# Design review: a nanobody against an Enterobacterales DUF596 protein

The target is a DUF596 domain-containing protein from Enterobacterales. The binder is a nanobody, a single antibody domain that makes contact through three loops (CDR1 to CDR3). Residues are numbered sequentially along each chain, not by an antibody scheme.

Target sequence: MLTNEEYKEITGAAELQALDSLWAYSIPDNRSPENFSFSERKEVFFYLLEKLLQEGRIRLAKNGVFLEGKLKEQVEMLRSRFPKNEIEMNDGAWFFYDRCPGGAVWFLPGRPPEWT

Starting nanobody: EVQLVESGGGLVQPGGSLRLSCAASGSIFDDYNKAWYRQAPGKGRELVAGIYIFDDTKYADSVKGRFTISRDNAKNTLYLQMNSLRPEDTAVYYCAFVSLGPLEEGNMDYWGQGTLVTVSS

The predicted pose of the binder on its target:
């Protein structure tokens, strides 16, 4: 999927930002947008999201409340509601719609949680 | 109260196999990263194997290809299958769980009390 170096670079750039930024960076540097389908980008996005969750760097929350239930179930809810194409994604604006089940809360060492 | 209980340790000959189990409280199993650590006499504790919430695994170089970490969420149990055992695998083995963080010794939320594995002729 991604090299360890690509993972660190992308997640470093997306740190402390909303999930629309993670989506924006979900194209590896070695590929042009025209050669990288929406479905491939979605796979990269979820790969990054799962790693951030399991490493404890983020949690998902909506309207100031952390999502309930098991983390795998939260990810599957996001997958099931995820836009099917770029029109629905609306350049990343979808992450701020009511239909999006959650956004990122970042956890950095020695700092309080950062809500996006 | 959270408790981790290891079992399956014992005396085994070189080349033999053992399967370690770690039973955990049900409320903490699914959303924790999980690891096996070991501590040989006179040495520090070292990570042997880990399994993350989304099922990524990692292994110490010294055990790759010989040890397999696995879990059964329905039974709230973590396993370590240890094959082709060598005398240098002799140690007390600990399971350890952390809620969403790296598999580093200082980050672990819960530790078991350990199970002794002795590999000797």
């Amino acid at each position: 999927m991604l090299t360890n170096e690509e993972y660190k670079e992308i997640t470093g750039a997306a740190e402390l930002q909303a999930l629309d930024s993670l989506w924006a960076y979900s194209i590896p540097d070695n590929r042009s947008p025209e050669n990288f389908s929406f479905s491939e980008r979605k796979e990269v996005f979820f790969y990054l999201l799962e790693k951030l969750l399991q490493e404890g760097r983020i949690r998902l929350a909506k309207n100031g409340v952390f999502l309930e239930g098991k983390l795998k179930e939260q990810v599957e809810m996001l997958r099931s509601r995820f836009p099917k194409n770029e029109i629905e994604m609306n350049d990343g604006a979808w992450f701020f719609y009511d239909r999006c089940p959650g956004g990122a809360v970042w956890f950095l060492p020695g700092r309080p949680p950062e809500w996006t | 109260e959270v408790q981790l209980v290891e079992s399956g340790g014992g005396l085994v000959q070189p080349g033999g196999s053992l399967r370690l189990s770690c039973a955990a409280s049900g409320s903490i199993f699914d959303d924790y990263n999980k690891a096996w650590y070991r501590q040989a006499p006179g040495k520090g504790r070292e990570l042997v194997a880990g399994i993350y919430i989304f099922d990524d695994t990692k292994y110490a170089d010294s055990v790759k290809g010989r040890f397999t970490i696995s879990r059964d969420n329905a039974k709230n149990t973590l396993y370590l299958q240890m094959n082709s055992l060598r005398p240098e695998d002799t140690a007390v083995y600990y399971c350890a769980f952390v809620s969403l963080g790296p598999l580093e010794e200082g980050n672990m939320d819960y530790w078991g009390q350990g199970t002794l594995v002795t590999v000797s002729s």

Every structure and binding effect below is a computed estimate that only experiments could confirm.

The starting design sat on a target patch running from Tyr47 to Gly56 and from Gly69 to Val75, a mix of greasy surface and charged side chains. CDR2 did most of the work. Its Phe54 packed on Glu50, Leu53, Gln54, Leu71, Lys72 and Val75, while its Asp55 and Asp56 formed salt bridges with target Lys72 and Lys51. In CDR1, Asp30 paired with Lys70, Asp31 hydrogen-bonded to the backbone of Leu71, and the Asn33 side chain hydrogen-bonded to the backbone of Gln54. CDR3 contributed only Leu100, against Gly56. Framework Arg71 lay near Lys72, a pairing of like charges.

## 1. I53H

This mutation replaced CDR2 Ile53, which packed on target Gln54, with histidine. It was computed to be highly unfavorable, so the starting design remained the current lead. The variant had no reliably modelled placement, and its new contacts cannot be read. A likely reason is that histidine is more polar than isoleucine and suits a packing role less well.

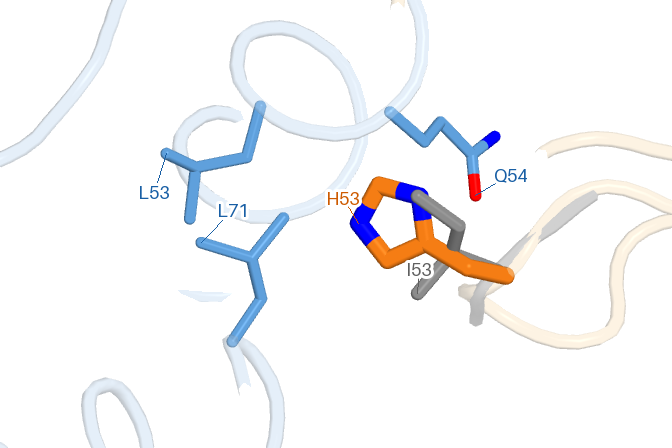
I53H, with the old side chain in gray, the new one in orange and target residues Leu53, Gln54 and Leu71 in blue, laid onto the earlier design's pose. Each close-up shows one of several predicted models, with close polar atoms joined by dashes; the text follows the consensus of the predictions, so the two can differ.

## 2. L100P

Leu100, in CDR3, packed on Gly56 of the target; here it became proline. The mutation was predicted to strengthen binding, and the variant became the current lead. Pro100 packed on Gln54 and Leu71 instead, binder Ile53 reached Lys72, and Gly101 formed a backbone-to-backbone hydrogen bond with Gln54. In exchange, Asp31 lost its packing on Leu71, Phe54 its contact with Leu53, and Asp55 its salt bridge with Lys72. The new CDR3 contacts probably outweighed those losses.

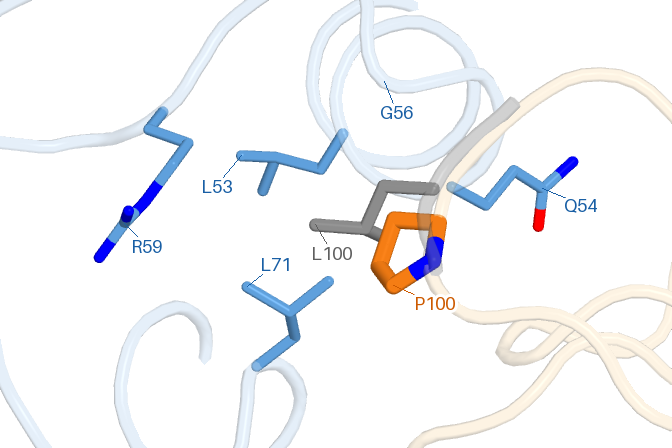
L100P beside target residues Leu53, Gln54, Gly56, Arg59 and Leu71.

## 3. N33H and Y52I

Two positions that meet target Gln54 changed together: Asn33, whose side chain hydrogen-bonded to its backbone, became histidine, and Tyr52, which packed on it, became isoleucine. The pair was predicted to weaken binding severely, and the lead stood. No dependable pose emerged. Isoleucine lacks tyrosine's aromatic ring, which may have mattered, but the two effects cannot be separated here.

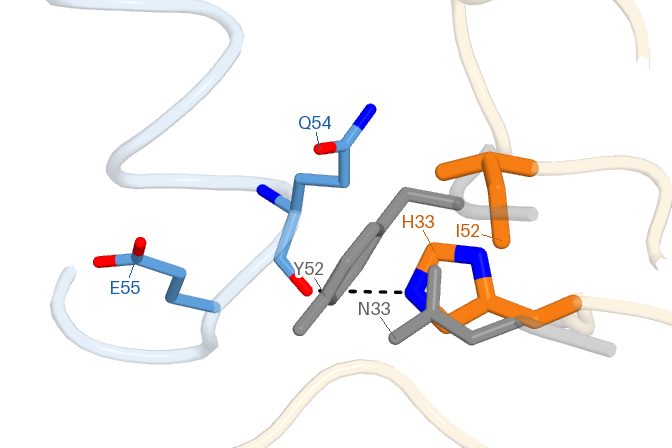
N33H and Y52I beside target residues Gln54 and Glu55.

## 4. F54W and D56I

This variant enlarged the central aromatic, Phe54, to tryptophan and replaced Asp56 with isoleucine. Phe54 packed on Glu50, Gln54, Leu71, Lys72 and Val75, with a backbone hydrogen bond to Gln54; Asp56 held a salt bridge with Lys51 and a hydrogen bond to Gln54. Together the mutations were computed to be very unfavorable, leaving the lead unchanged. The modelled interface was too uncertain to interpret. Isoleucine cannot pair with Lys51, and tryptophan may be too bulky, though neither can be blamed alone.

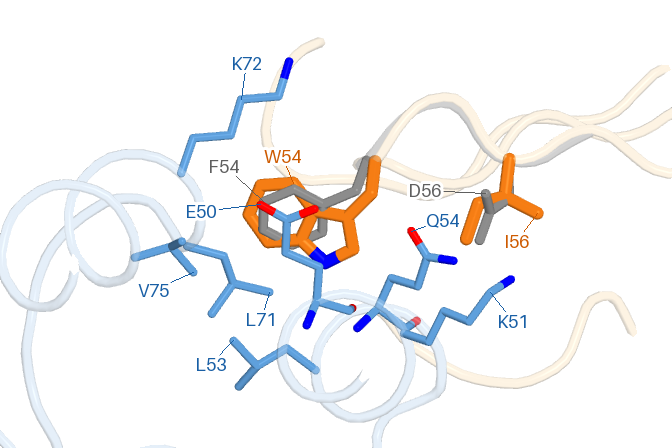
F54W and D56I laid onto the earlier design's pose, with target residues Glu50, Lys51, Leu53, Gln54, Leu71, Lys72 and Val75.

## 5. D31F and F54R

Here CDR1 Asp31, which packed on Lys70 and hydrogen-bonded to the backbone of Leu71, became phenylalanine. Phe54, with the broad contacts just described, became arginine. A large loss of binding was predicted, and the lead was kept. The new side chains had no trustworthy placement. One plausible factor is charge: the variant removed a negative group near Lys70 and added a positive one near Lys72.

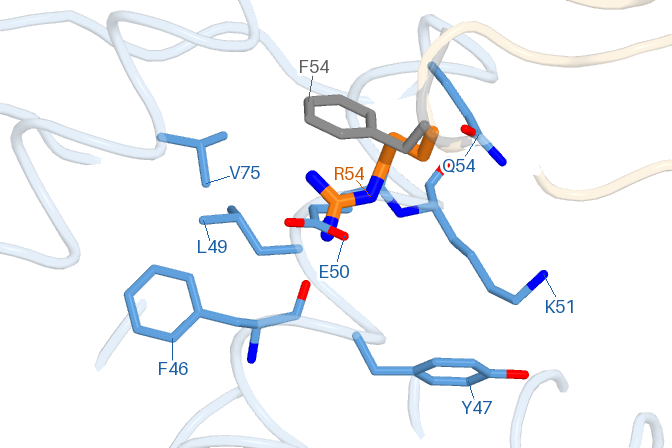
F54R laid onto the earlier design's pose, with target residues Phe46, Tyr47, Leu49, Glu50, Lys51, Gln54 and Val75.

## 6. Y52P

Tyr52, which packed on target Gln54, was changed to proline with nothing else altered. This single mutation was predicted to weaken binding greatly, so the lead did not move. The model could not settle on a pose. Proline is smaller and has no aromatic ring, so it probably could not replace tyrosine's packing surface.

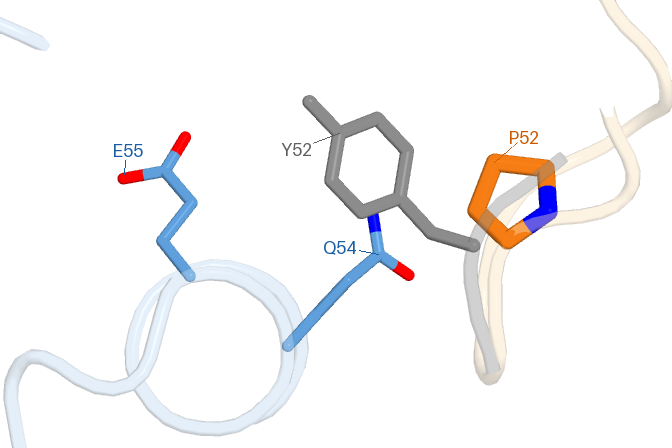
Y52P beside target residues Gln54 and Glu55.

## 7. D56P

Asp56 was tested alone as proline, which put its salt bridge with Lys51 and its hydrogen bond to Gln54 at stake. The mutation was computed to be unfavorable, clearly though not drastically, and the lead held. Pro56 made only a marginal contact with Gln54. Nearby, Asp31 regained packing on Leu71, Ile53 on Gln54 and Phe54 on Leu53, while Ile53 lost Lys72 and Pro100 lost Leu71. The missing charge pair with Lys51 is the likeliest cost.

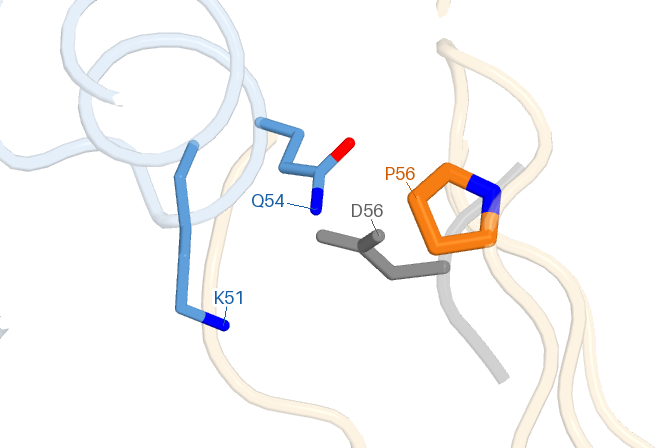
D56P beside target residues Lys51 and Gln54.

## 8. F54Y and P102D

This variant added a hydroxyl to the central aromatic, through F54Y, and changed CDR3 Pro102, which only grazed target Glu55, to aspartate. Binding was predicted to weaken by a wide margin, and the lead remained in place. No firm pose was available. Aspartate would bring negative charge near Glu55, and tyrosine would bring polarity into a packed site; either could have contributed.

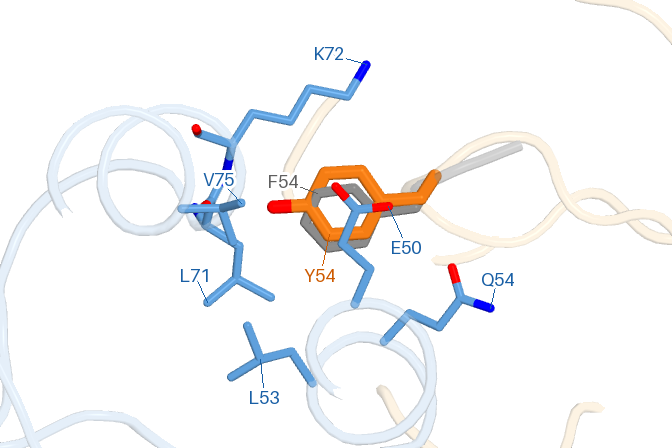
F54Y laid onto the earlier design's pose, with target residues Glu50, Leu53, Gln54, Leu71, Lys72 and Val75.

## 9. Y52M and F54Y

F54Y appeared again, now alongside Y52M, which exchanged the tyrosine packed on Gln54 for a flexible, non-aromatic side chain. The combination was computed to be strongly unfavorable, and the lead was retained. Its contacts could not be assigned with confidence. F54Y had now accompanied two poor predictions, but never by itself, so its own effect remained open.

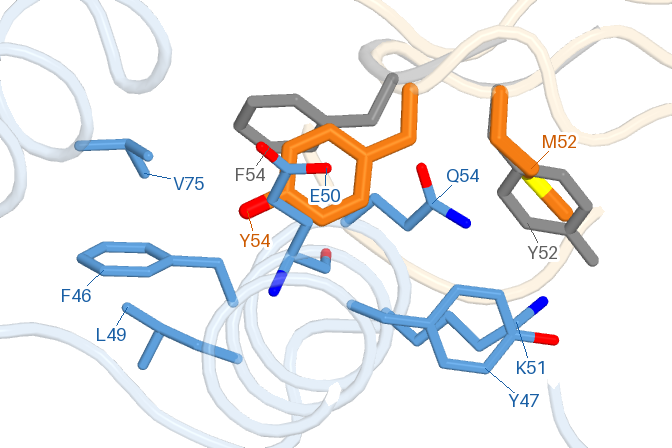
F54Y and Y52M laid onto the earlier design's pose, with target residues Phe46, Tyr47, Leu49, Glu50, Lys51, Gln54 and Val75.

## 10. S99R and G101S

Both mutations fell in CDR3. Ser99 had no steady target contact, while Gly101 shared a backbone-to-backbone hydrogen bond with Gln54. The pair was predicted to strengthen binding, and this variant became the current lead. Ser101 kept the backbone hydrogen bond, Arg99 made no steady contact, and Ile53 lost its packing on Lys72. The contacts therefore do not explain the gain.

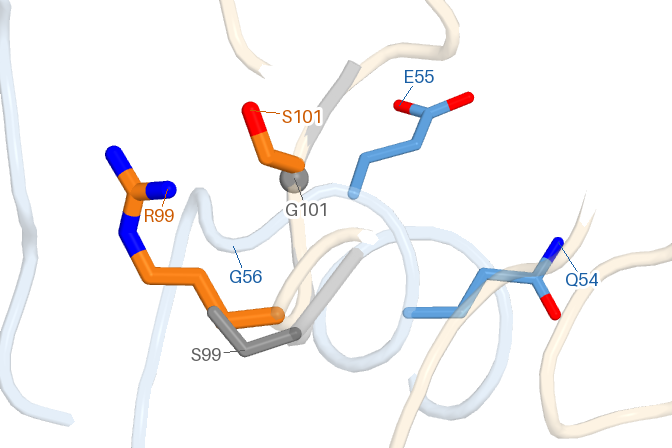
S99R and G101S beside target residues Gln54, Glu55 and Gly56.

## 11. S101G

This mutation returned position 101 to glycine while keeping Arg99. At stake was the backbone hydrogen bond between Ser101 and target Gln54. Predicted binding was essentially unchanged, and the lead kept Ser101. Gly101 made the same hydrogen bond. With serine and glycine near-equivalent here, the previous gain probably came mostly from S99R, by a route the contacts do not show.

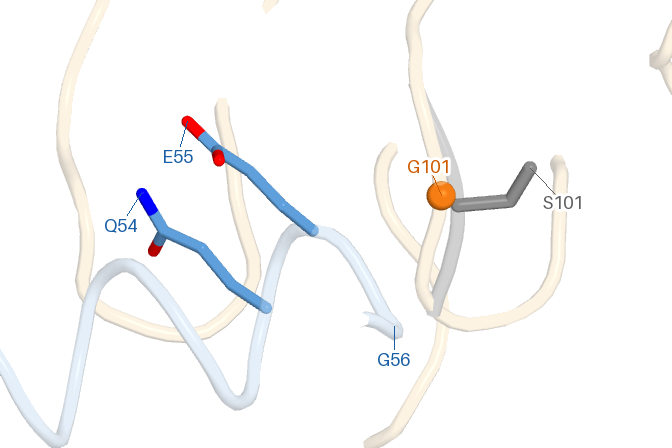
S101G beside target residues Gln54, Glu55 and Gly56.

## 12. K34M and D56Y

Lys34, in CDR1, had no steady target contact and became methionine. Asp56, with its salt bridge to Lys51 and hydrogen bond to Gln54, became tyrosine. Together they were computed to be favorable, and the variant became the current lead. Tyr56 packed on Tyr47, Glu50 and Lys51 and hydrogen-bonded to Glu50. Ile53 regained Gln54 and Phe54 regained Leu53, but Asp30 lost its contacts with Lys70 and Phe54 its backbone hydrogen bond. Tyrosine's larger aromatic surface probably helped, though K34M was not tested separately.

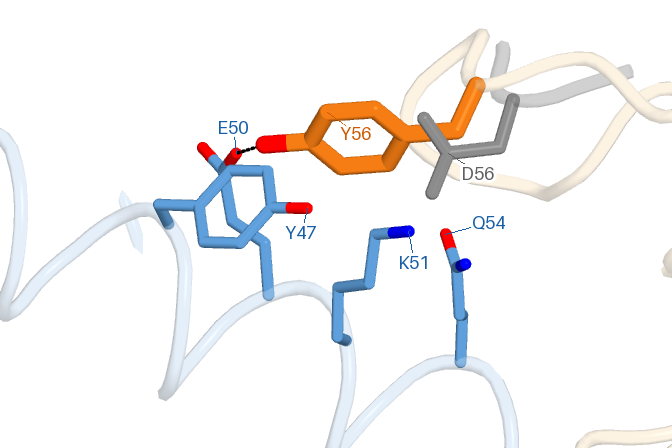
D56Y beside target residues Tyr47, Glu50, Lys51 and Gln54.

## 13. N33D

Asn33 was changed alone to aspartate, a side chain of similar size but with a negative charge. Its hydrogen bond to the Gln54 backbone was the contact in question. The mutation was predicted to weaken binding severely, and the lead stayed put. Asp33 barely met Gln54, and Asp31 lost its contacts with Lys70 and Leu71. A renewed Asp30 salt bridge with Lys70 and new Pro102 packing on Arg59 and Phe107 did not compensate. The added charge probably disfavored the original hydrogen bond.

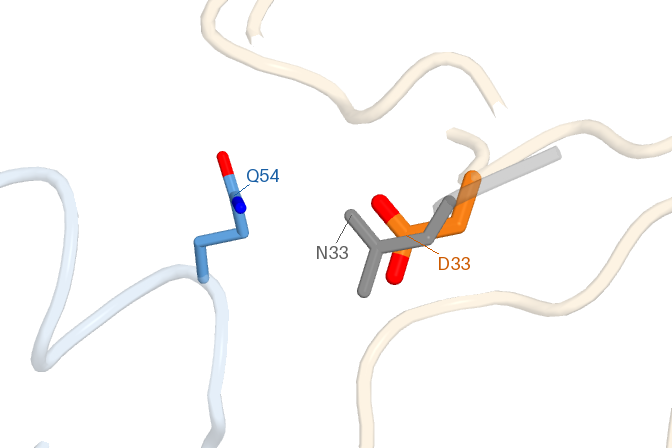
N33D beside target residue Gln54.

## 14. F54G and S101M

This variant stripped the side chain from position 54, where Phe54 packed on Glu50, Leu53, Gln54, Leu71, Lys72 and Val75. It also placed methionine at 101, the site of the backbone hydrogen bond with Gln54. The result was computed to be very unfavorable, and the lead was unchanged. The pose was unresolved. Glycine offers no side chain to fill phenylalanine's place, a probable cause, although S101M may have added to the loss.

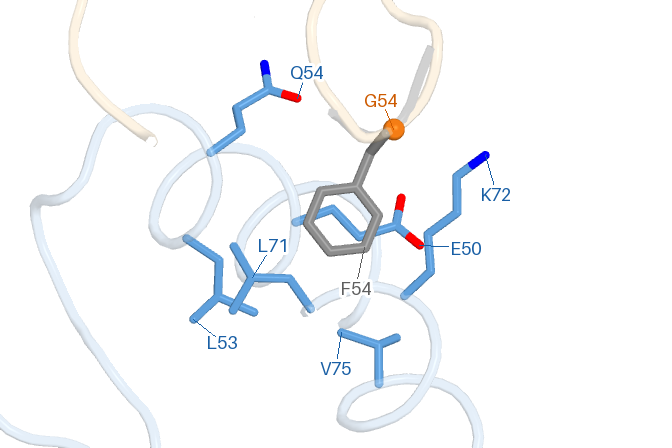
F54G laid onto the earlier design's pose, with target residues Glu50, Leu53, Gln54, Leu71, Lys72 and Val75.

## 15. S101A

Ser101 became alanine, removing its hydroxyl at the site of the backbone hydrogen bond with target Gln54. The prediction showed no meaningful change in binding, and the lead kept serine. Ala101 preserved the hydrogen bond. The hydroxyl therefore seems to matter little here.

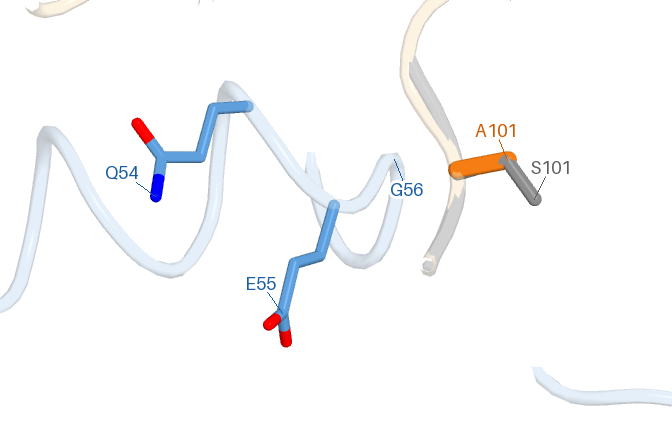
S101A beside target residues Gln54, Glu55 and Gly56.

## 16. S101Y

The same serine was next replaced by tyrosine, a much larger side chain, with the Gln54 backbone hydrogen bond again in question. The mutation was predicted to weaken binding, and the lead was not replaced. Tyr101 packed on target Arg59, but the hydrogen bond with Gln54 was gone. Its bulk was probably hard to accommodate without giving up that bond.

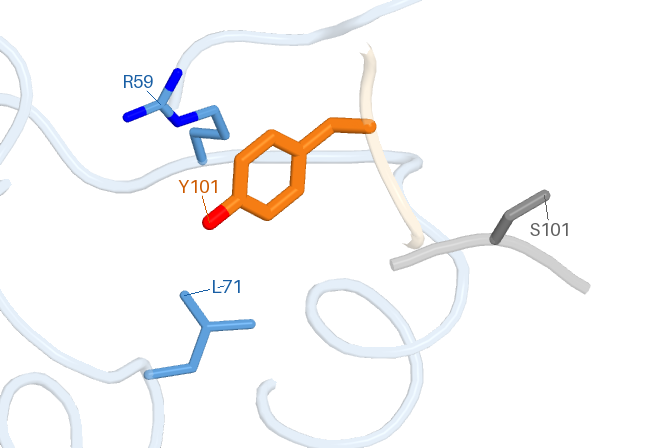
S101Y, with the old binder laid onto the new pose, beside target residues Arg59 and Leu71.

## 17. F54R

Arginine returned to position 54, this time as the only mutation, in place of the phenylalanine packed on Glu50, Leu53, Gln54, Leu71, Lys72 and Val75. It was computed to be highly unfavorable by itself, and the lead persisted. No settled contacts could be described. Arginine's positive charge near Lys72, together with the loss of the aromatic ring, is a reasonable explanation.

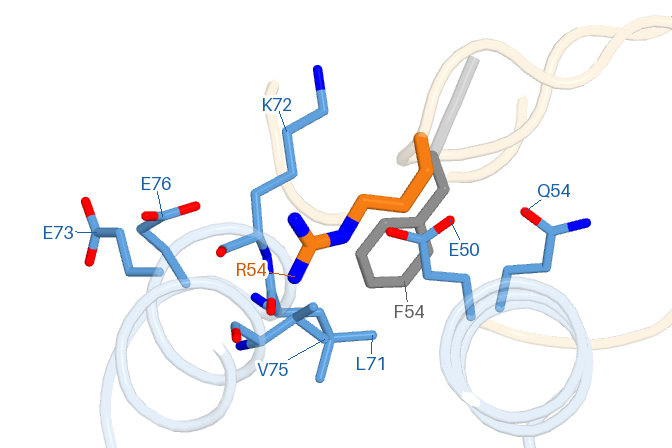
F54R laid onto the earlier design's pose, with target residues Gln54, Leu71, Lys72, Val75 and their neighbors Glu50, Glu73 and Glu76.

## 18. D31I and Y52H

Asp31, which packed on Lys70 and Leu71 and hydrogen-bonded to the Leu71 backbone, became isoleucine. Tyr52, packed on Gln54, became histidine. The pair was predicted to weaken binding greatly, and the lead was preserved. Ile31 only skimmed Gln54 and Leu71, and His52 only skimmed Gln54. Asp30 regained packing on Lys70, while Ile53 lost Leu71. Isoleucine cannot make aspartate's side-chain hydrogen bond, which probably contributed.

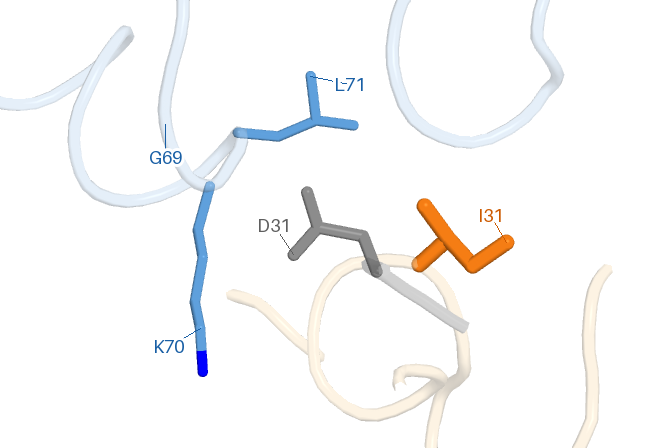
D31I beside target residues Gly69, Lys70 and Leu71.

## 19. P102K

Pro102, at the edge of CDR3 with a slight contact to target Glu55, became lysine. Predicted binding was about the same, so the lead was not updated. Lys102 did pack on Glu55, a sensible match of opposite charges, but the added contact brought no clear predicted benefit.

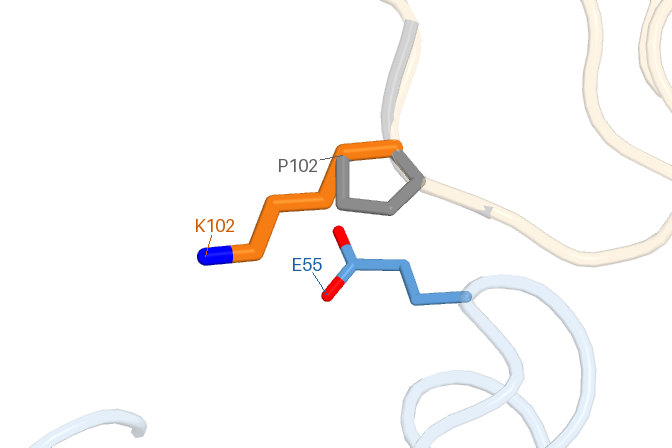
P102K beside target residue Glu55.

## The final design

The best design was the lead set by K34M and D56Y, which also carried L100P, S99R and G101S. It was predicted to bind far more strongly than the starting nanobody.

Final nanobody: EVQLVESGGGLVQPGGSLRLSCAASGSIFDDYNMAWYRQAPGKGRELVAGIYIFDYTKYADSVKGRFTISRDNAKNTLYLQMNSLRPEDTAVYYCAFVRPSPLEEGNMDYWGQGTLVTVSS

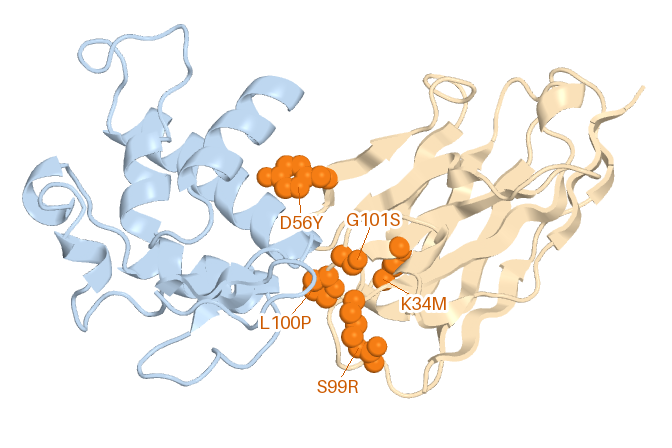
The whole final complex, with the target in pale blue, the binder in pale orange and the side chains that differ from the start as orange spheres.

## What this target wants from a binder

The predictions favor a CDR2 built around Phe54, packed among Glu50, Leu53, Gln54, Leu71, Lys72 and Val75. Arginine failed there in the model even alone; tryptophan, tyrosine and glycine also fared badly, but always with a second mutation. Beside it, Tyr52 and Ile53 should stay: Y52P and I53H were each predicted to be very costly alone.

Position 56 favors a side chain that engages the Lys51 side of the patch. Aspartate did so by charge and tyrosine by aromatic packing plus a hydrogen bond to Glu50, whereas proline did neither. The gain with tyrosine came alongside K34M, so credit is shared.

In CDR1, keep Asn33 for its hydrogen bond to the Gln54 backbone; even the close mimic aspartate was predicted to be poor. Asp31 suits Lys70 and the Leu71 backbone, although its replacements were never tested alone.

In CDR3, Pro100 is favored over leucine, and position 101 wants a small residue that keeps the backbone hydrogen bond with Gln54: glycine, serine and alanine were equivalent, and tyrosine was worse. Arg99 appears helpful for reasons the contacts leave unexplained. Position 102 tolerates proline or lysine, while aspartate beside Glu55 is a doubtful choice, tested only with F54Y. Asp55, paired with Lys72, and Arg71, uncomfortably close to that same lysine, were never varied and remain open questions.